The target is a redoxin domain-containing protein from a Bacteroidota bacterium, and the sequence used may represent just one of its domains. The site combines strands and loops with a few helical residues, offering exposed hydrophobic side chains bordered by polar and charged ones. The binder is a nanobody, numbered sequentially along its chain. All structures and binding changes described here are computed predictions, and none was observed in an experiment.

Target sequence: MKMSLITIVLSMIMFFGSTAQNTLGEIPNFILFNPDNTVFTNRNLAADRASLFVFFDVTCDHCQHAVSILSTRSKECEKLDIYLISLDNIASVNDFINKYGKDLVNRKNVIVLQDLMNQFIKNFKPNKYPSVYLYSPEKKLILHDEEDLDLEKLFTIISASKK

Starting nanobody: QVQLQESGGGLVQAGGSLRLTCALSERTSSDLFLGWFRQPPGKEREFVASLDWSDGDTHYTDSVKGRFTISRDNAENTLYLQMNSLKTEDTAVYYCAAVPLSFRPGEQKKLYWGQGTQVTVSS

At the start, the binder's CDR1 residue Phe33 lay against target Ile31, Met117 and Gln119, while framework Phe37 and Phe47 covered the target loop from Leu116 to Asn118. In CDR2, Asp57 and His59 met target Lys122. CDR3 placed Val99, Leu101 and Leu111 on hydrophobic surface that included the target's own Phe33.

The first trial combined D57L in CDR2 with K109F in CDR3, and predicted affinity was lower. Binder Asp57 had formed a salt bridge with target Lys122, and Lys109 a backbone hydrogen bond with target Val39. The variant could not be placed reliably. Leucine cannot form that salt bridge, but either change might have been responsible, and the starting sequence remained the working design.

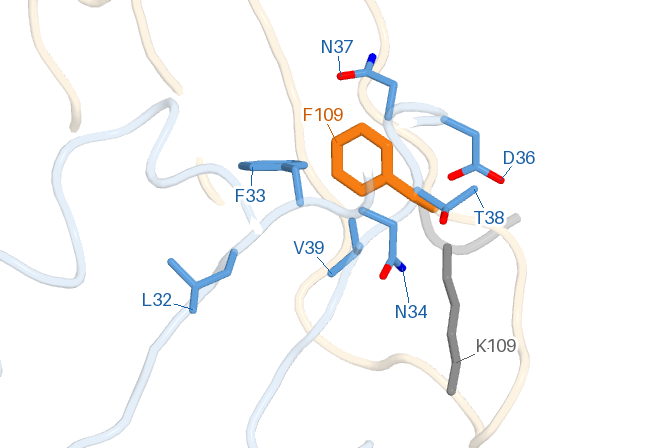
K109F laid onto the earlier pose near target Phe33, Thr38 and Val39, with the old side chain gray, the new one orange and target residues blue. Dashes in these pictures mark polar contacts in a single prediction; some don't hold up in repeat predictions, and the text doesn't count them.

P105R, in CDR3, was predicted to be strongly beneficial. Neither proline nor arginine touched the target consistently, but binder Lys109 now rested against target Val39, and Lys110 against target Thr38. Proline restricts the backbone, so replacing it may have let the loop settle closer to this strand. The change entered the working design.

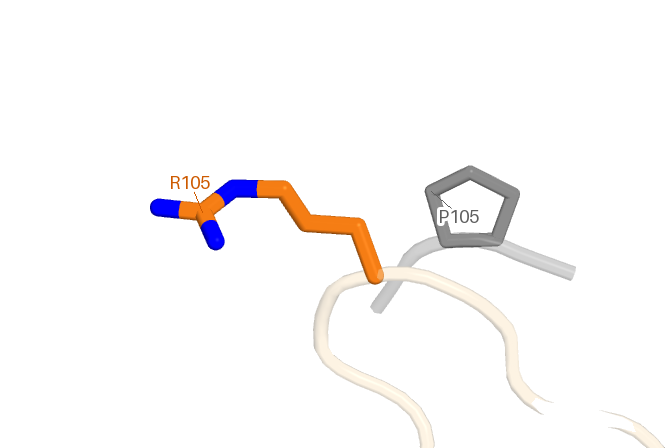
P105R, with no target residue near enough to be drawn.

Pairing D57L with L111Y in CDR3 gave a much lower predicted affinity. Besides the salt bridge from binder Asp57, this put at risk Leu111, which lay against target Phe33 and made a backbone hydrogen bond with target Asn37. No dependable pose emerged to show whether the lost charge or the bulkier tyrosine mattered more. Both changes were dropped.

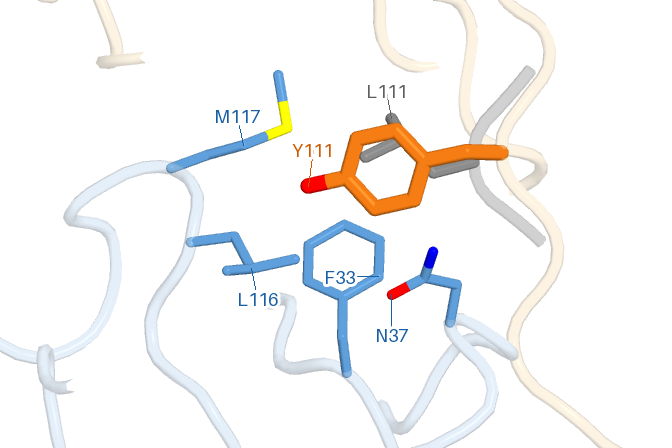
L111Y laid onto the earlier pose beside target Phe33, Asn37, Leu116 and Met117.

D57S, tried alone, was predicted to be severely damaging. Serine is polar, but short and uncharged, so it cannot replace aspartate's ionic bond to target Lys122. The binding pose became uncertain, suggesting that this pair helped anchor CDR2. The working design kept its aspartate.

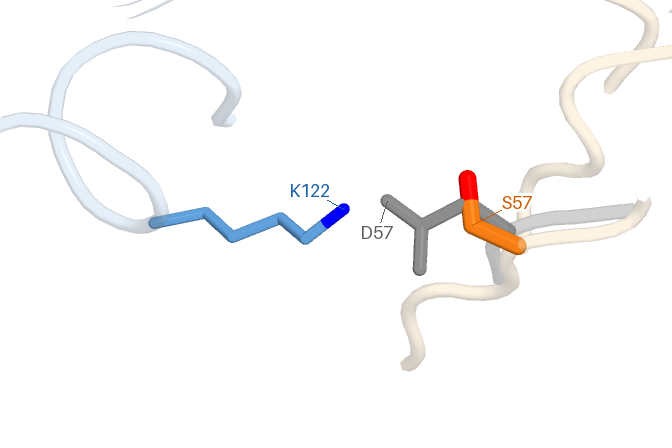
D57S laid onto the earlier pose, with target Lys122.

With D57Q, predicted affinity was again far lower. Glutamine offers more reach than serine and can accept a hydrogen bond from lysine, but it is also neutral. With no trustworthy pose, there was no evidence that it could substitute for the bridge to target Lys122, and it was discarded.

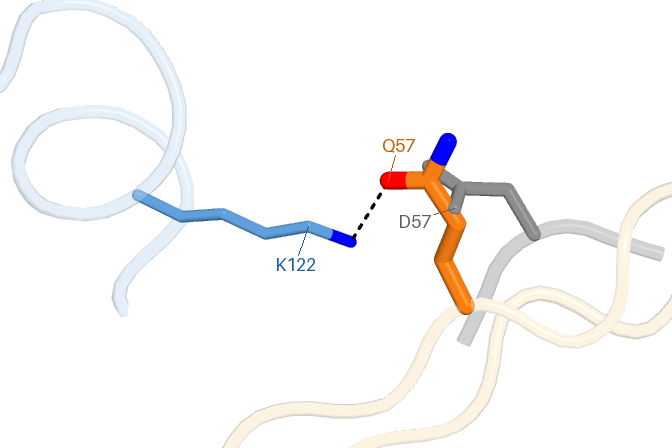
D57Q and target Lys122.

At the neighboring CDR2 position, T58H was predicted to be advantageous. Threonine had only grazed target Lys122, and histidine did the same, so the contacts did not explain the gain. His58 joined Arg105 in the working design.

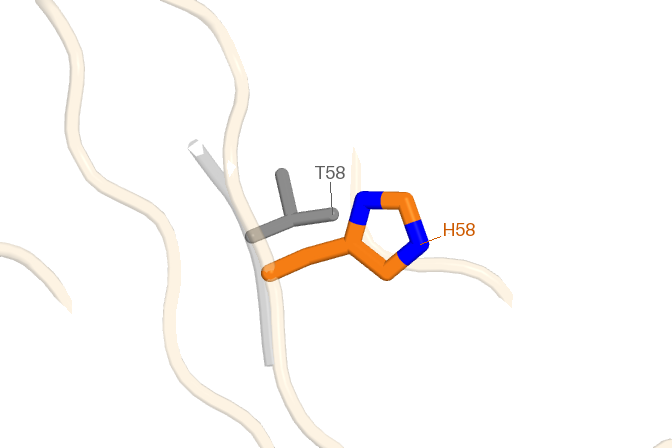
T58H, with no target residue within drawing range.

D57E was predicted to be highly deleterious. Glutamate preserves the negative charge that paired with target Lys122, yet the variant had no reliable pose. Its extra methylene may put the carboxylate in the wrong place. Taken with serine and glutamine, this suggested that binder position 57 needed aspartate's length as well as its charge, and Asp57 stayed.

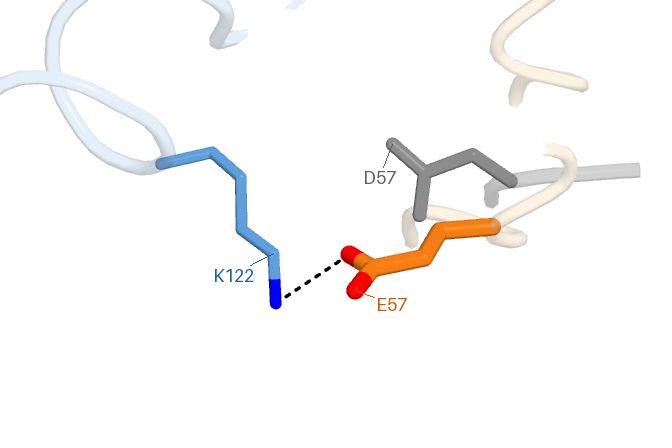
D57E next to target Lys122.

In CDR1, F33Y left predicted affinity much lower. The binder's ring still lay against target Ile31, Met117 and Gln119, and the tyrosine added a hydrogen bond to Gln119. However, binder Ser50 lost its own bond to that glutamine. The new hydroxyl may have displaced an existing partner while paying the cost of leaving water. Phenylalanine was retained.

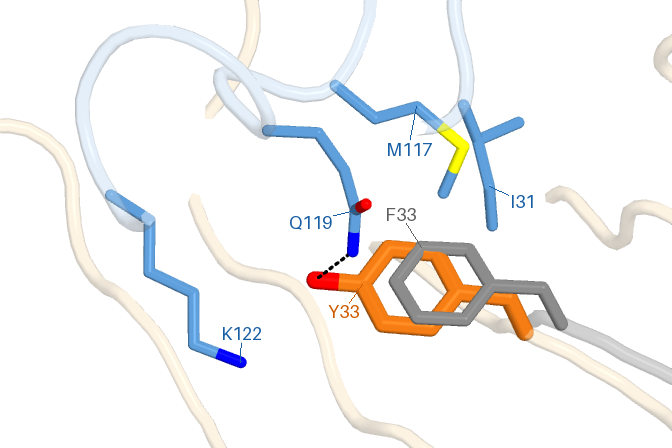
F33Y on the binder among target Ile31, Met117, Gln119 and Lys122.

Together, S50A in CDR2 and L111T in CDR3 were predicted to be very damaging. Alanine lacks the hydroxyl with which binder Ser50 bonded to target Gln119, and threonine offers less hydrophobic surface than leucine to target Phe33. Both were plausible costs, but the pose was uncertain and their effects could not be separated. Neither change was kept.

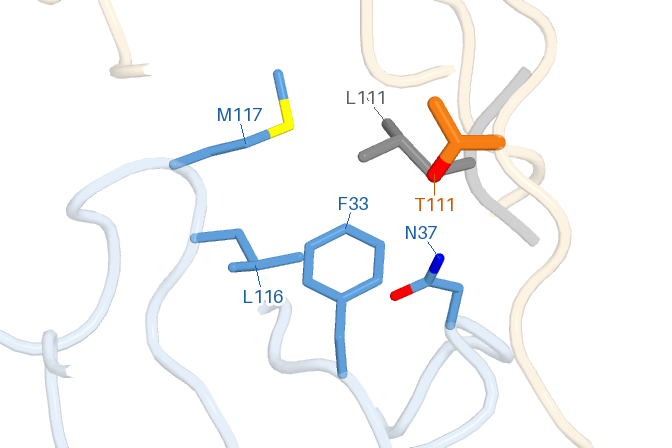
L111T laid onto the earlier pose near target Phe33, Asn37, Leu116 and Met117.

The adjacent CDR3 changes Q108R and K109P gave a higher predicted affinity. Binder Gln108 had made no lasting contact, whereas arginine formed a salt bridge with target Asp36 and both touched and hydrogen-bonded to target Thr38. Pro109 preserved the packing and backbone bond with target Val39, while removing a positive charge close to target Arg43. Proline has no amide hydrogen, but its carbonyl can still accept a hydrogen bond.

Elsewhere, binder Leu101 gained a backbone hydrogen bond to target Arg43, Phe103 reached target Val39, and Leu111 reached target Met117. Better charge matching and a firmer loop may both have helped, although this trial could not divide the credit. Both changes were carried forward.

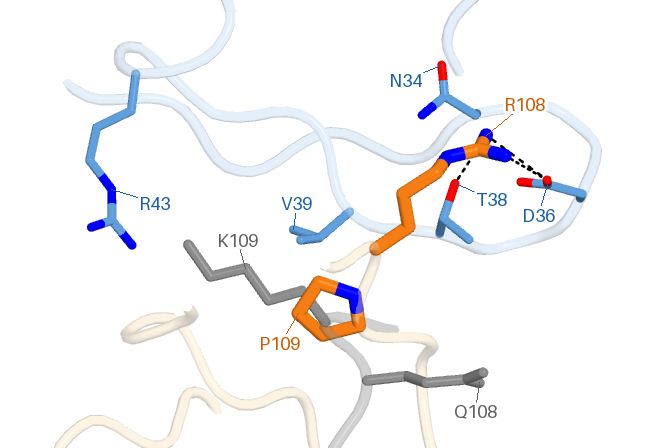
Q108R and K109P beside target Asn34, Asp36, Thr38, Val39 and Arg43.

G35N, in CDR1, was predicted to be strongly deleterious. Glycine had scarcely met target Met117, while asparagine pressed against it, and binder Trp53 gained contacts with target Asn29, Ile31 and Gln119. In exchange, binder Asp57 lost its salt bridge, Ser50 its hydrogen bond and Phe103 its contact with target Val39. Adding a side chain here probably shifted the binder on the site, so new contacts came at the expense of more useful ones. The working design kept Gly35.

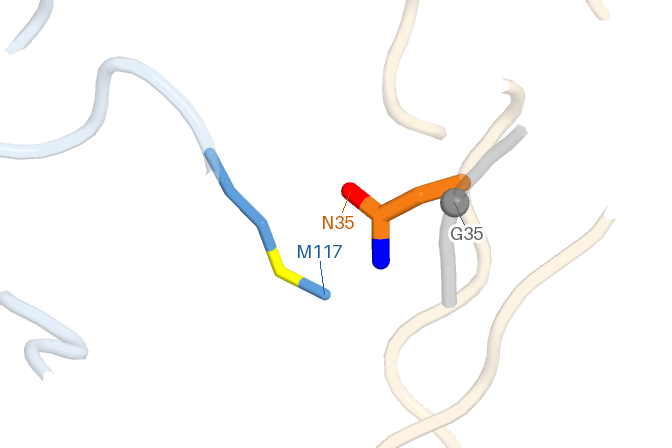
G35N against target Met117.

Predicted affinity was also far lower for L34R in CDR1. Binder Leu34 had only brushed target Met117, and the arginine variant could not be positioned with confidence. This position usually points into a nanobody's core, so a buried charge may have disturbed the fold supporting the interface. The change was set aside.

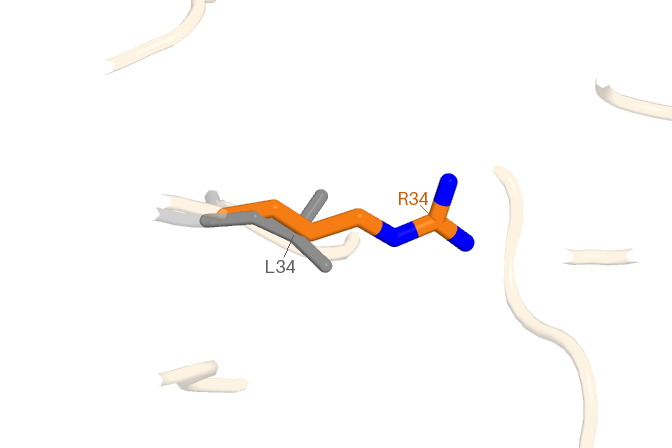
L34R laid onto the earlier pose, with no target residue close enough to show.

K110H in CDR3 was predicted to be neutral. Lysine had lain against target Asn37 and Thr38, whereas histidine touched only Thr38. Neither the full positive charge nor the Asn37 contact therefore seemed essential. With no clear gain, the working design retained Lys110.

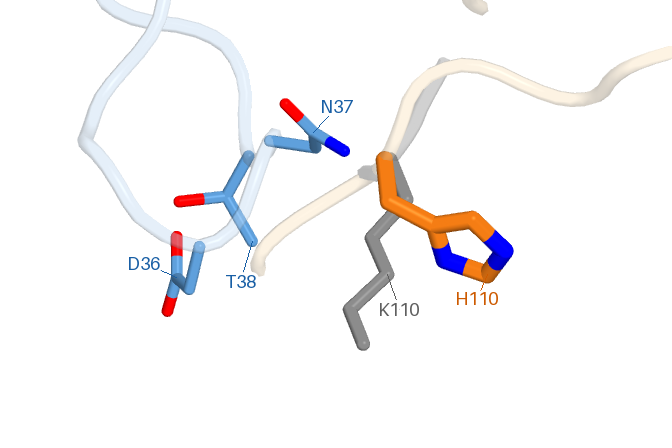
K110H near target Asp36, Asn37 and Thr38.

Removing a CDR3 side chain with R108G was predicted to be highly damaging. The salt bridge to target Asp36 and the contacts with target Thr38 vanished. Binder Phe103 also left target Val39, and framework Glu44 lost its hydrogen bond and packing with target Asn89. This supported a role for the arginine in holding the pose, though glycine's flexibility may have added to the loss. Arg108 remained.

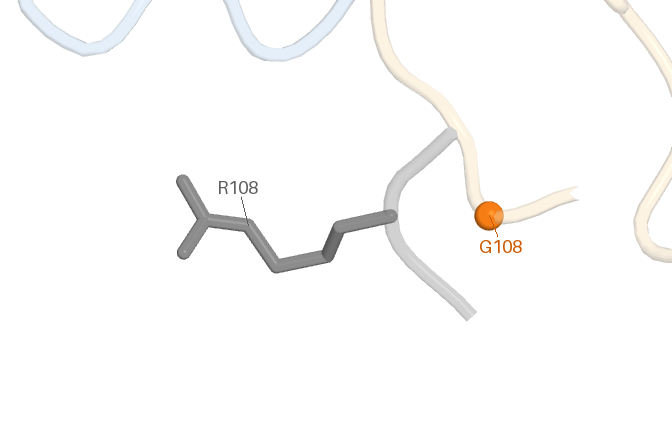
R108G with the old binder laid onto the new pose, and no target residue near enough to draw.

V99I, also in CDR3, had lower predicted affinity. Both side chains sat against target Phe33 and Val39, but binder Leu111 lost its backbone bond to target Asn37 and its contact with target Met117. The extra carbon may have crowded an already filled space and nudged the loop away. Valine was kept.

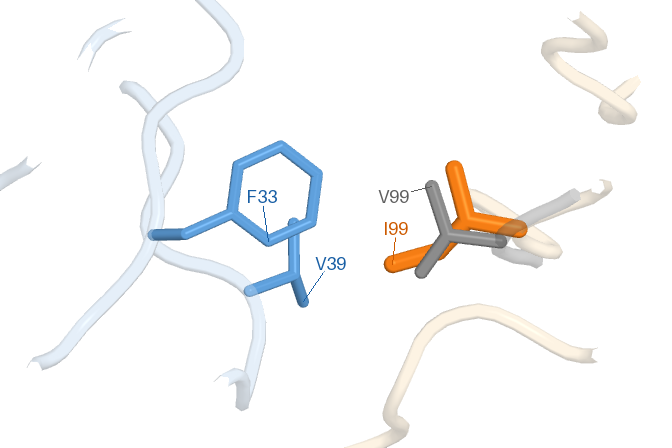
V99I beside target Phe33 and Val39.

Reverting CDR2 with H58T was predicted to be deleterious. Either residue made only glancing contact with target Lys122, but with threonine, binder Leu101 lost its backbone bond to target Arg43 and Leu111 no longer reached target Met117. Histidine had now been favored in two backgrounds, perhaps through an indirect effect on the binder's orientation, and it stayed.

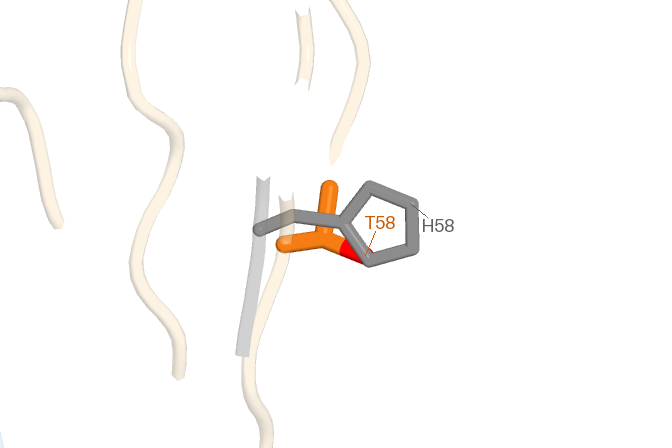
H58T, with no target residue close enough to be drawn.

The best design overall carried T58H, P105R, Q108R and K109P. Its predicted affinity was much higher than that of the starting nanobody, and its interface was modelled with confidence.

Final nanobody: QVQLQESGGGLVQAGGSLRLTCALSERTSSDLFLGWFRQPPGKEREFVASLDWSDGDHHYTDSVKGRFTISRDNAENTLYLQMNSLKTEDTAVYYCAAVPLSFRRGERPKLYWGQGTQVTVSS

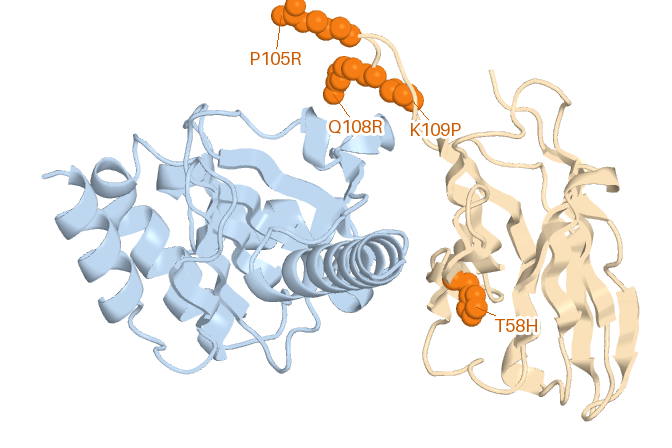
The final complex, with the target pale blue, the binder pale orange and the side chains that differ from the start shown as orange spheres.

For this target, the predictions favored a close hydrophobic fit flanked by well-placed charges. Binder Phe33, Phe37 and Phe47 covered the region around target Met117, while Val99, Leu101, Phe103 and Leu111 covered target Ile31, Phe33 and Val39. Target Lys122 was best served by aspartate at binder position 57, and target Asp36 by arginine at 108. Ser50 supplied a hydrogen bond to target Gln119, and Pro109 and Leu111 made backbone bonds along the target strand. Arg105 and His58 were favored despite little direct contact, and position 110 tolerated histidine.

The predictions argued against replacing Asp57, even with glutamate, and against stripping the side chain from position 108. They also disfavored a hydroxyl on binder Phe33, a charge at 34 and added bulk at 35 or 99. A new contact was a poor trade when it cost bonds already holding the binder in place.